Binder design against archaeal Spt4

The target was transcription elongation factor Spt4 from Archaea.

Target sequence: MRRPLAPFKACRNCRRLVPTDSEKCPYCGSTDLSRDWTGMVLIISKDSEVAKKLNIEEEGRYALKIH

Starting minibinder: QELTILFDGLDPKEFEEDPRIEFEDKSDGWVSVPIRVRLEDPEEVNAITAERIARRFIDRFRSDGYDVGAAIHFTEEDEDGDSLHFAFFPRRRQ

The predicted pose of the binder on its target:
Amino acid sequence: MRRPLAPFKACRNCRRLVPTDSEKCPYCGSTDLSRDWTGMVLIISKDSEVAKKLNIEEEGRYALKIH
Amino acid sequence: QELTILFDGLDPKEFEEDPRIEFEDKSDGWVSVPIRVRLEDPEEVNAITAERIARRFIDRFRSDGYDVGAAIHFTEEDEDGDSLHFAFFPRRRQ
């Protein structure tokens, strides 16, 4: 069983990983934040093939799977 | 098969030279490099440590002539404890 990588919560709307003490996602404004997520996609360059394949347009930390 | 690294302090020189680390320079494709790191201290199996280790691998890829624009990492529980799993997507720069 894979477990979430603390200390982040995952936004269900935009998939961004945000600090656990966040009340809303600072990227999209959603309050739908999950503590139950698995895997981090770290986008260093928005022009990378991974970013393109996953339709990620900005650098940052994203959850791979949200439960 | 995955490349497995036993981590007692991360040392890139301890990477096994393996044909499976061969990066394909294909115009339309991309190749992932899977790496598993077992840590002696289970309290170090967390997102902060994982990102620190990933950035050290990225630095190593860059010194070897590769550009790394993304990485994926997660933990996985197995019978011997937790491990950090990585997939890197290096692309040769020339």

Everything said here about structure and binding comes from computational prediction, not from measurement.

Step 1, I72E, was predicted to be deleterious. I72 sat on a binder strand whose backbone paired with the target, and its side chain rested against target V41. With glutamate there, the complex could no longer be modelled reliably. A charged group probably paid for losing its water next to the valine and got little in return. The starting design remained the parent, the best design so far and the basis for the next step.

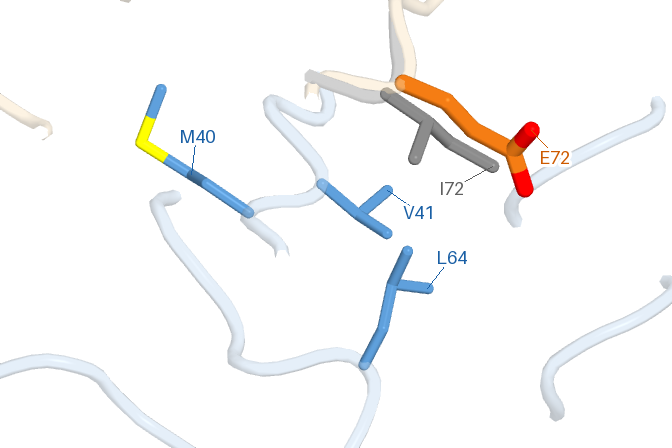
Binder replacement I72E near target M40, V41 and L64, with the old side chain in gray, the new one in orange and target residues in blue. Each close-up shows one of several predicted models, with close polar atoms joined by dashes; some don't hold up in repeat predictions, and the text doesn't count them.

In step 2, F89I, the modelled interface deteriorated. F89, on another binder strand, had leaned on V50 in a target helix, and the variant had no dependable placement. Isoleucine is also hydrophobic, so the loss suggested that the reach or flat shape of the ring mattered. The parent was kept.

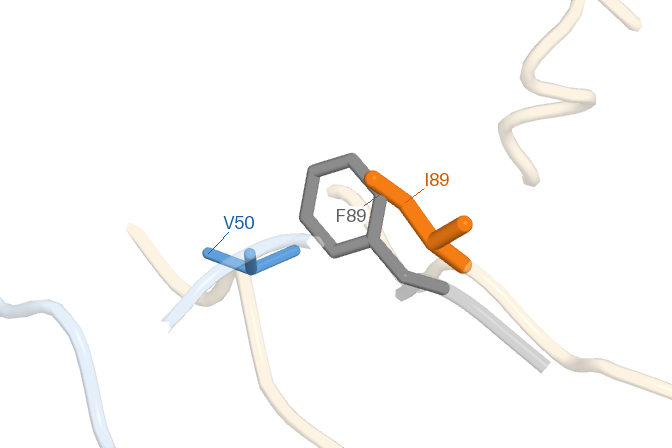
Binder replacement F89I beside target V50.

Step 3 combined A47M+E51F+A71D+F89M and was predicted to destabilize the complex severely. In the parent, helix residues A47 and E51 had respectively touched target F8 and formed a salt bridge with target R61. A71 had made a backbone hydrogen bond with target L42, and F89 had met target V50. The variant's position was too uncertain to interpret. Removing the salt bridge and placing a charge in the paired strand were both plausible causes, but neither could be singled out, and the set was dropped.

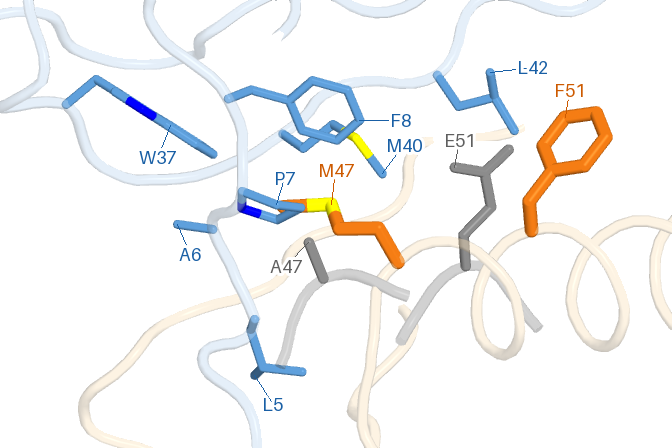
Binder replacements A47M+E51F with target L5, A6, P7, F8, W37, M40 and L42.

With A71P in step 4, the modelled interaction became much weaker. Binder A71 had paired with target L42 through its backbone, and no trustworthy arrangement emerged for the variant. Proline has no amide hydrogen to donate and fits poorly within a regular strand, so it probably disrupted that pairing. Alanine stayed.

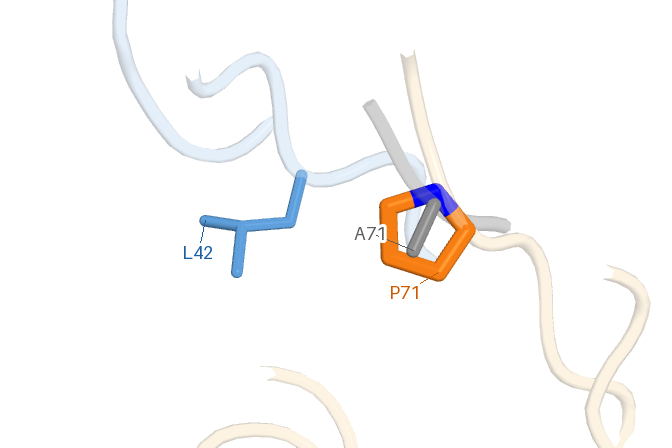
Binder replacement A71P next to target L42.

Step 5, A47W+G69T+T75A+E76D, was predicted to boost binding. Where binder A47 had touched target F8, tryptophan lay against A6, P7 and M40. T69 kept the glycine's backbone hydrogen bonds to target I44 and S45 and added side-chain contact with S45 and S48. Threonine favors strands and suits small polar neighbors such as these serines. T75A gave up a glancing contact with target R3, while position 76 had no lasting contact before or after. Elsewhere, binder V68 settled against target I44, and binder R91 gained a salt bridge with target D47. This step alone could not apportion the credit, and the whole set passed into the new parent.

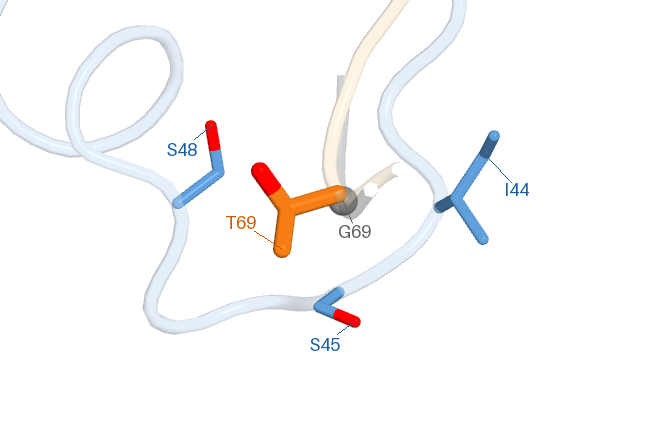
Binder replacement G69T with target I44, S45 and S48.

Step 6, I58D, was predicted to be strongly deleterious. I58, in the binder helix, only grazed target I44 in this parent, yet the variant could not be placed with any certainty. So light a contact hardly explained the size of the loss. Aspartate may have been unwelcome near the hydrophobic I44, or it may have disturbed the binder's own helix and packing. It was not retained.

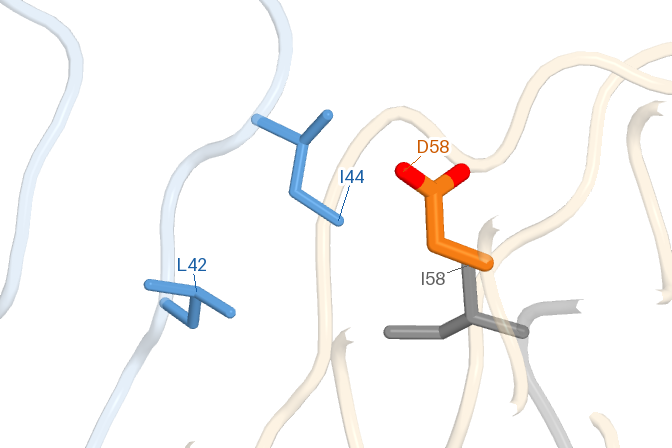
Binder replacement I58D near target L42 and I44.

Step 7 was the reversion T69G, and the modelled interface deteriorated sharply. Binder T69 had provided backbone bonds to target I44 and S45 along with packing against S45 and S48, and without it no reliable complex was obtained. Glycine can make the same backbone bonds, so the missing side chain and added flexibility were the likely causes. The starting design had tolerated glycine here, a sign that the effect depended on the rest of the sequence. T69 stayed in the parent.

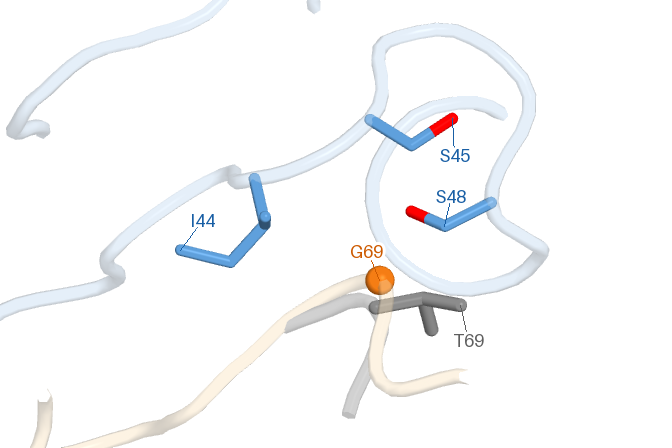
Binder replacement T69G with target I44, S45 and S48.

Step 8, F23V+E43A+T69D+H73V, was predicted to be neutral. Binder positions 23 and 43 made no persistent contact with the target in either form. D69 preserved the threonine's bonds and packing, while V73 kept the histidine's backbone bond to target M40 and added side-chain contact with it. The binder shifted, bringing its E51 against target L42 and its F74 against T38 and G39, but losing the contact of V68 with target I44 and the salt bridge of R91 with target D47. Gains and losses apparently balanced, and the parent was unchanged.

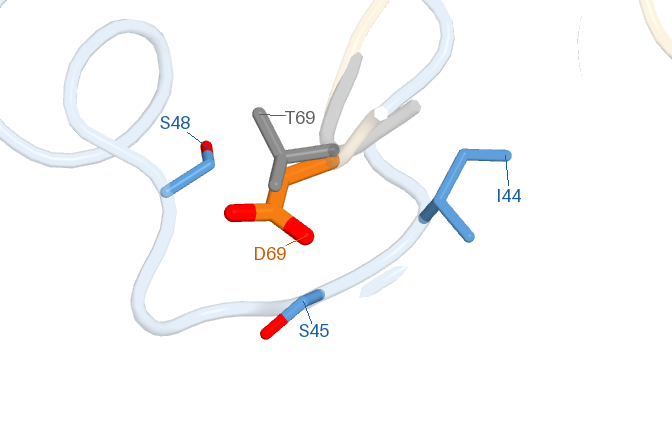
Binder replacement T69D with target I44, S45 and S48.

In step 9, E43S+V68Q+H73E+R91G was predicted to diminish binding greatly. Binder E43 had no stable target contact, but V68 had packed against target I44, H73 had paired with M40, and R91 had formed the salt bridge with D47. No clear binding mode remained. The set put polar or charged groups beside hydrophobic target residues and also removed a charge pair, any of which could have contributed. None of it was kept.

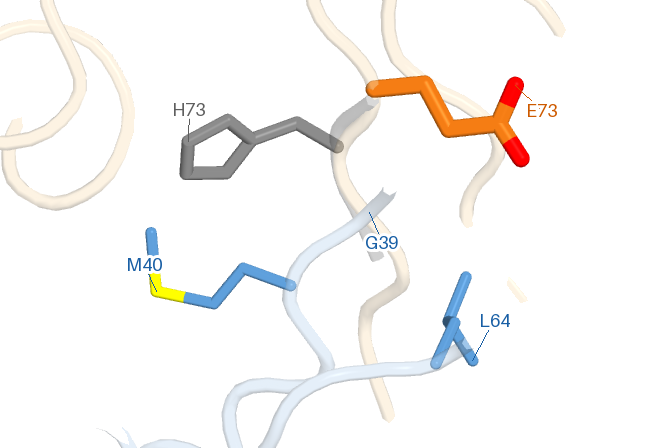
Binder replacement H73E near target G39, M40 and L64.

Under T69Y+I72D+H73L+R91N, step 10, the modelled interaction grew far weaker. The parent's T69 and H73 had hydrogen-bonded to the target backbone, I72 had rested on target V41 and L64, and R91 had paired with target D47. The variant's contacts could not be established. I72D echoed step 1 by bringing an acid to a hydrophobic patch, although the other replacements prevented a firm attribution. The parent stood.

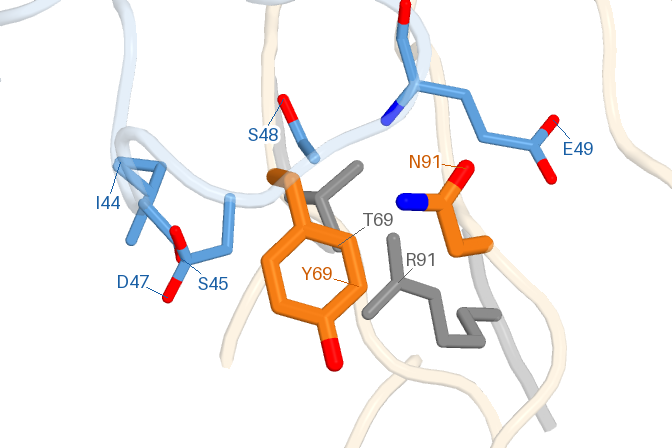
Binder replacements T69Y+R91N with target I44, S45, D47, S48 and E49.

Step 11, A71Q, was predicted to destabilize the complex markedly, and it left no credible placement. Unlike proline, glutamine could in principle have kept the backbone bond from binder position 71 to target L42. The likelier trouble was a longer, polar side chain in a tight, hydrophobic setting. Alanine was again retained.

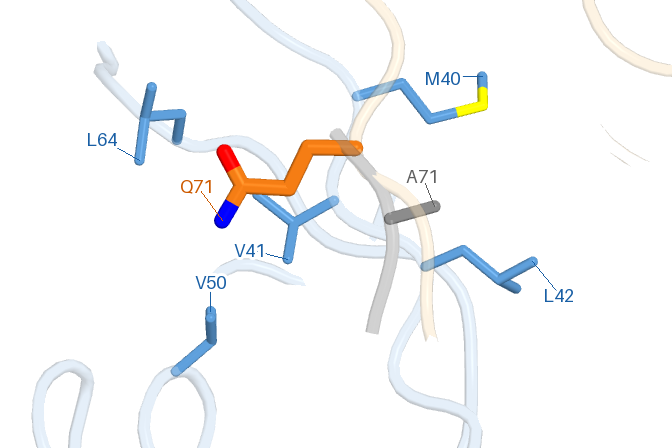
Binder replacement A71Q, laid onto the parent's pose, with target M40, V41, L42, V50 and L64.

The modelled interface deteriorated greatly in step 12, V45I+V68S+I72Y+H73Q. Binder V45 lay in a loop without steady target contact, whereas V68 had met target I44, I72 had met V41 and L64, and H73 had bonded to M40. The variant did not settle convincingly on the target. Serine may have offered too little nonpolar surface and tyrosine too much bulk, but these effects were not separable. The set was discarded.

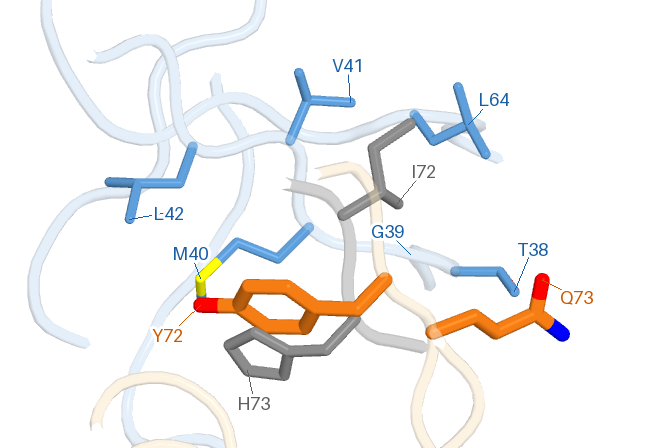
Binder replacements I72Y+H73Q with target T38, G39, M40, V41, L42 and L64.

Step 13, A70L, was predicted to be highly deleterious. The methyl group of A70, on the binder's pairing strand, had touched target V50, and with leucine the binding geometry became uncertain. Both residues are nonpolar, so size was the probable problem: a larger side chain could have held the two backbones apart. The parent kept A70.

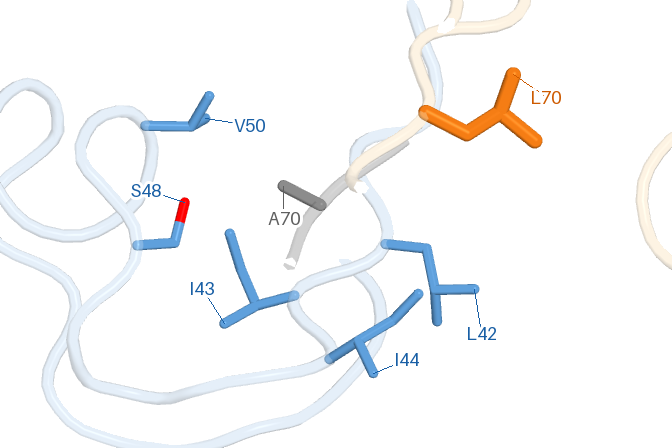
Binder replacement A70L, laid onto the parent's pose, with target L42, I43, I44, S48 and V50.

Step 14 made T69D on its own, and the modelled interaction got weaker. Aspartate preserved the backbone bonds to target I44 and S45 and the packing on S48, but lost the packing on S45. The binder shifted, gaining a salt bridge from its D28 to target K53 and contacts from its W47 to target G39 and its E51 to target L42, while R91 lost its bridge to target D47. That bridge had also vanished in step 8, perhaps because the new acid repelled D47 or competed for the arginine. The comparison suggested that other replacements in step 8 had offset a cost of D69. Threonine remained.

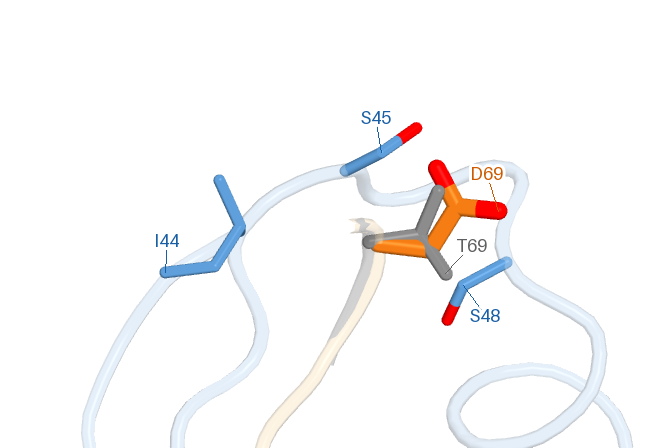
Binder replacement T69D with target I44, S45 and S48.

F89Q, in step 15, was predicted to diminish binding. Glutamine still reached target V50, as the binder's phenylalanine had, so the mere presence of a contact did not explain the result. Together with step 2, this suggested that a broad aromatic face covered V50, or supported the binder's fold, better than either a flexible amide or a branched aliphatic group. F89 was kept.

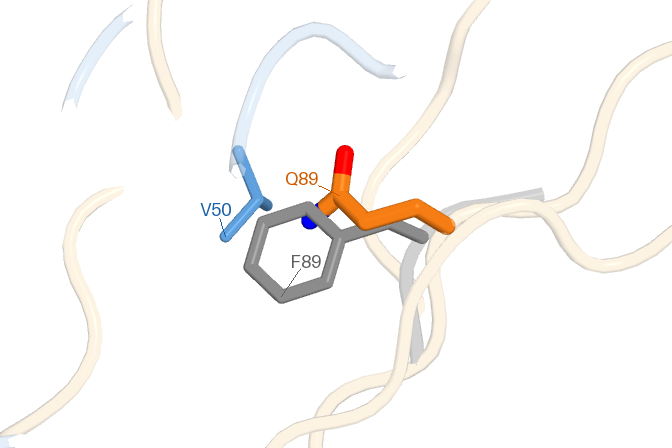
Binder replacement F89Q beside target V50.

Step 16, V68E, was predicted to destabilize the complex substantially. Binder V68 had packed against target I44, and the glutamate variant yielded no dependable model of the complex. A charge was presumably a poor partner for isoleucine. Glutamine and serine here had also belonged to unfavorable sets, consistent with a need for a nonpolar residue. The parent did not change.

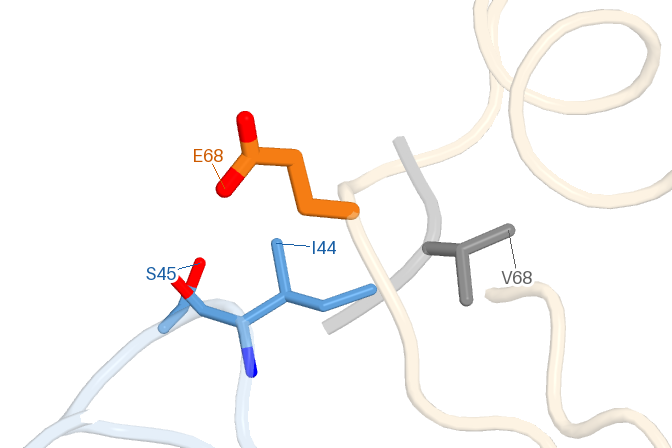
Binder replacement V68E, laid onto the parent's pose, with target I44 and S45.

With H73I in step 17, the modelled interface improved. In the parent, the histidine's only steady contribution had been its backbone bond to target M40. Isoleucine kept that bond and also packed against M40 and L42. A branched hydrophobic residue probably suited both the strand conformation and these nonpolar neighbors, in line with the contact made by valine in step 8. This variant became the parent.

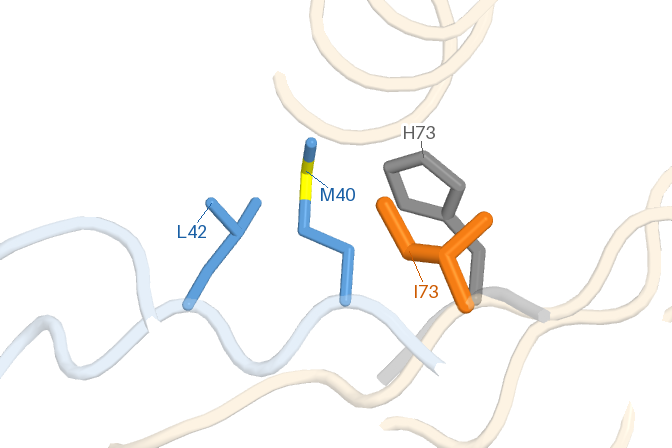
Binder replacement H73I with target M40 and L42.

Step 18, the reversion W47A, was predicted to be beneficial. The binder's tryptophan had spread over target A6, P7, F8, W37 and M40. Alanine kept contact with F8 and M40 and made a backbone hydrogen bond with A6. Although binder A71 lost its packing on target L42, the pairing strand engaged the target's N-terminus: F74 packed on R2, A75 made a backbone bond with R3, and D76 bonded to the backbone of M1. Removing the bulky ring may have let this end of the target lie closer. The gain in step 5 thus probably owed more to the other replacements, with step 7 pointing to T69. W47A was carried forward.

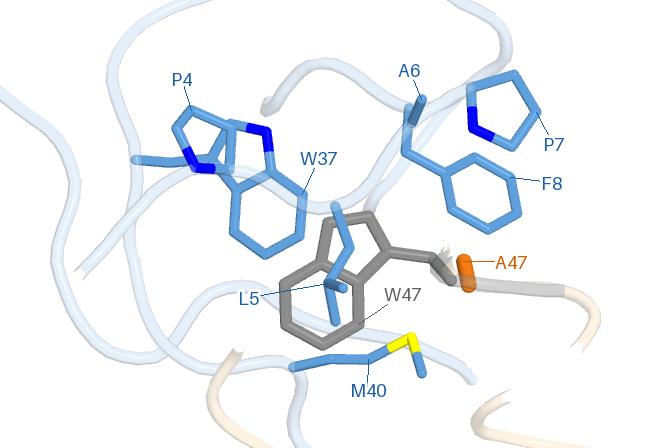
Binder replacement W47A with target P4, L5, A6, P7, F8, W37 and M40.

The design from step 18 was the best overall. It differed from the start by G69T+H73I+T75A+E76D, had a confidently modelled interface, and was predicted to bind far better.

Final minibinder: QELTILFDGLDPKEFEEDPRIEFEDKSDGWVSVPIRVRLEDPEEVNAITAERIARRFIDRFRSDGYDVTAAIIFADEDEDGDSLHFAFFPRRRQ

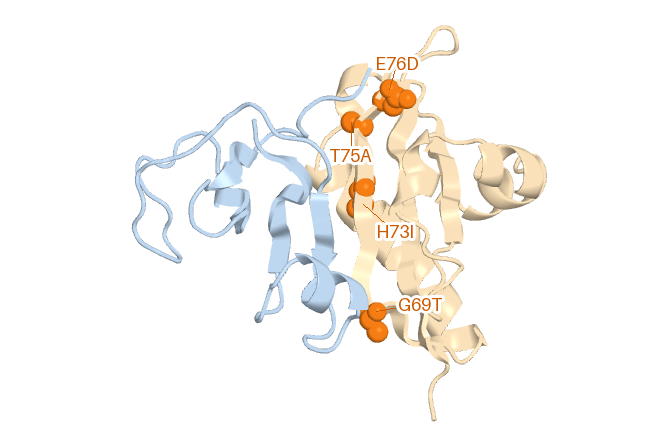
The final complex, with the target in pale blue, the binder in pale orange and side chains that differ from the start as orange spheres.

The predictions favored a binder strand that paired through its backbone with target M40, L42, I44 and S45 and continued along M1 and R3. On that strand they favored valine at 68 against target I44, threonine at 69 beside the serines, small alanines at 70 and 71, and branched hydrophobic residues at 72 and 73 against target V41, M40 and L42. Around it they favored an aromatic ring at binder 89 on target V50, a hydrophobic residue at 58 near I44, and alanine over tryptophan at 47. The final model also held salt bridges from binder E51 to target R61, R91 to D47, and E77 and D82 to R3, though none was tested in isolation. The changes to avoid, by these predictions, were acids at binder 58, 68, 69 or 72, glycine at 69, extra bulk at 70 or 71, proline within the paired strand, and loss of the ring at 89.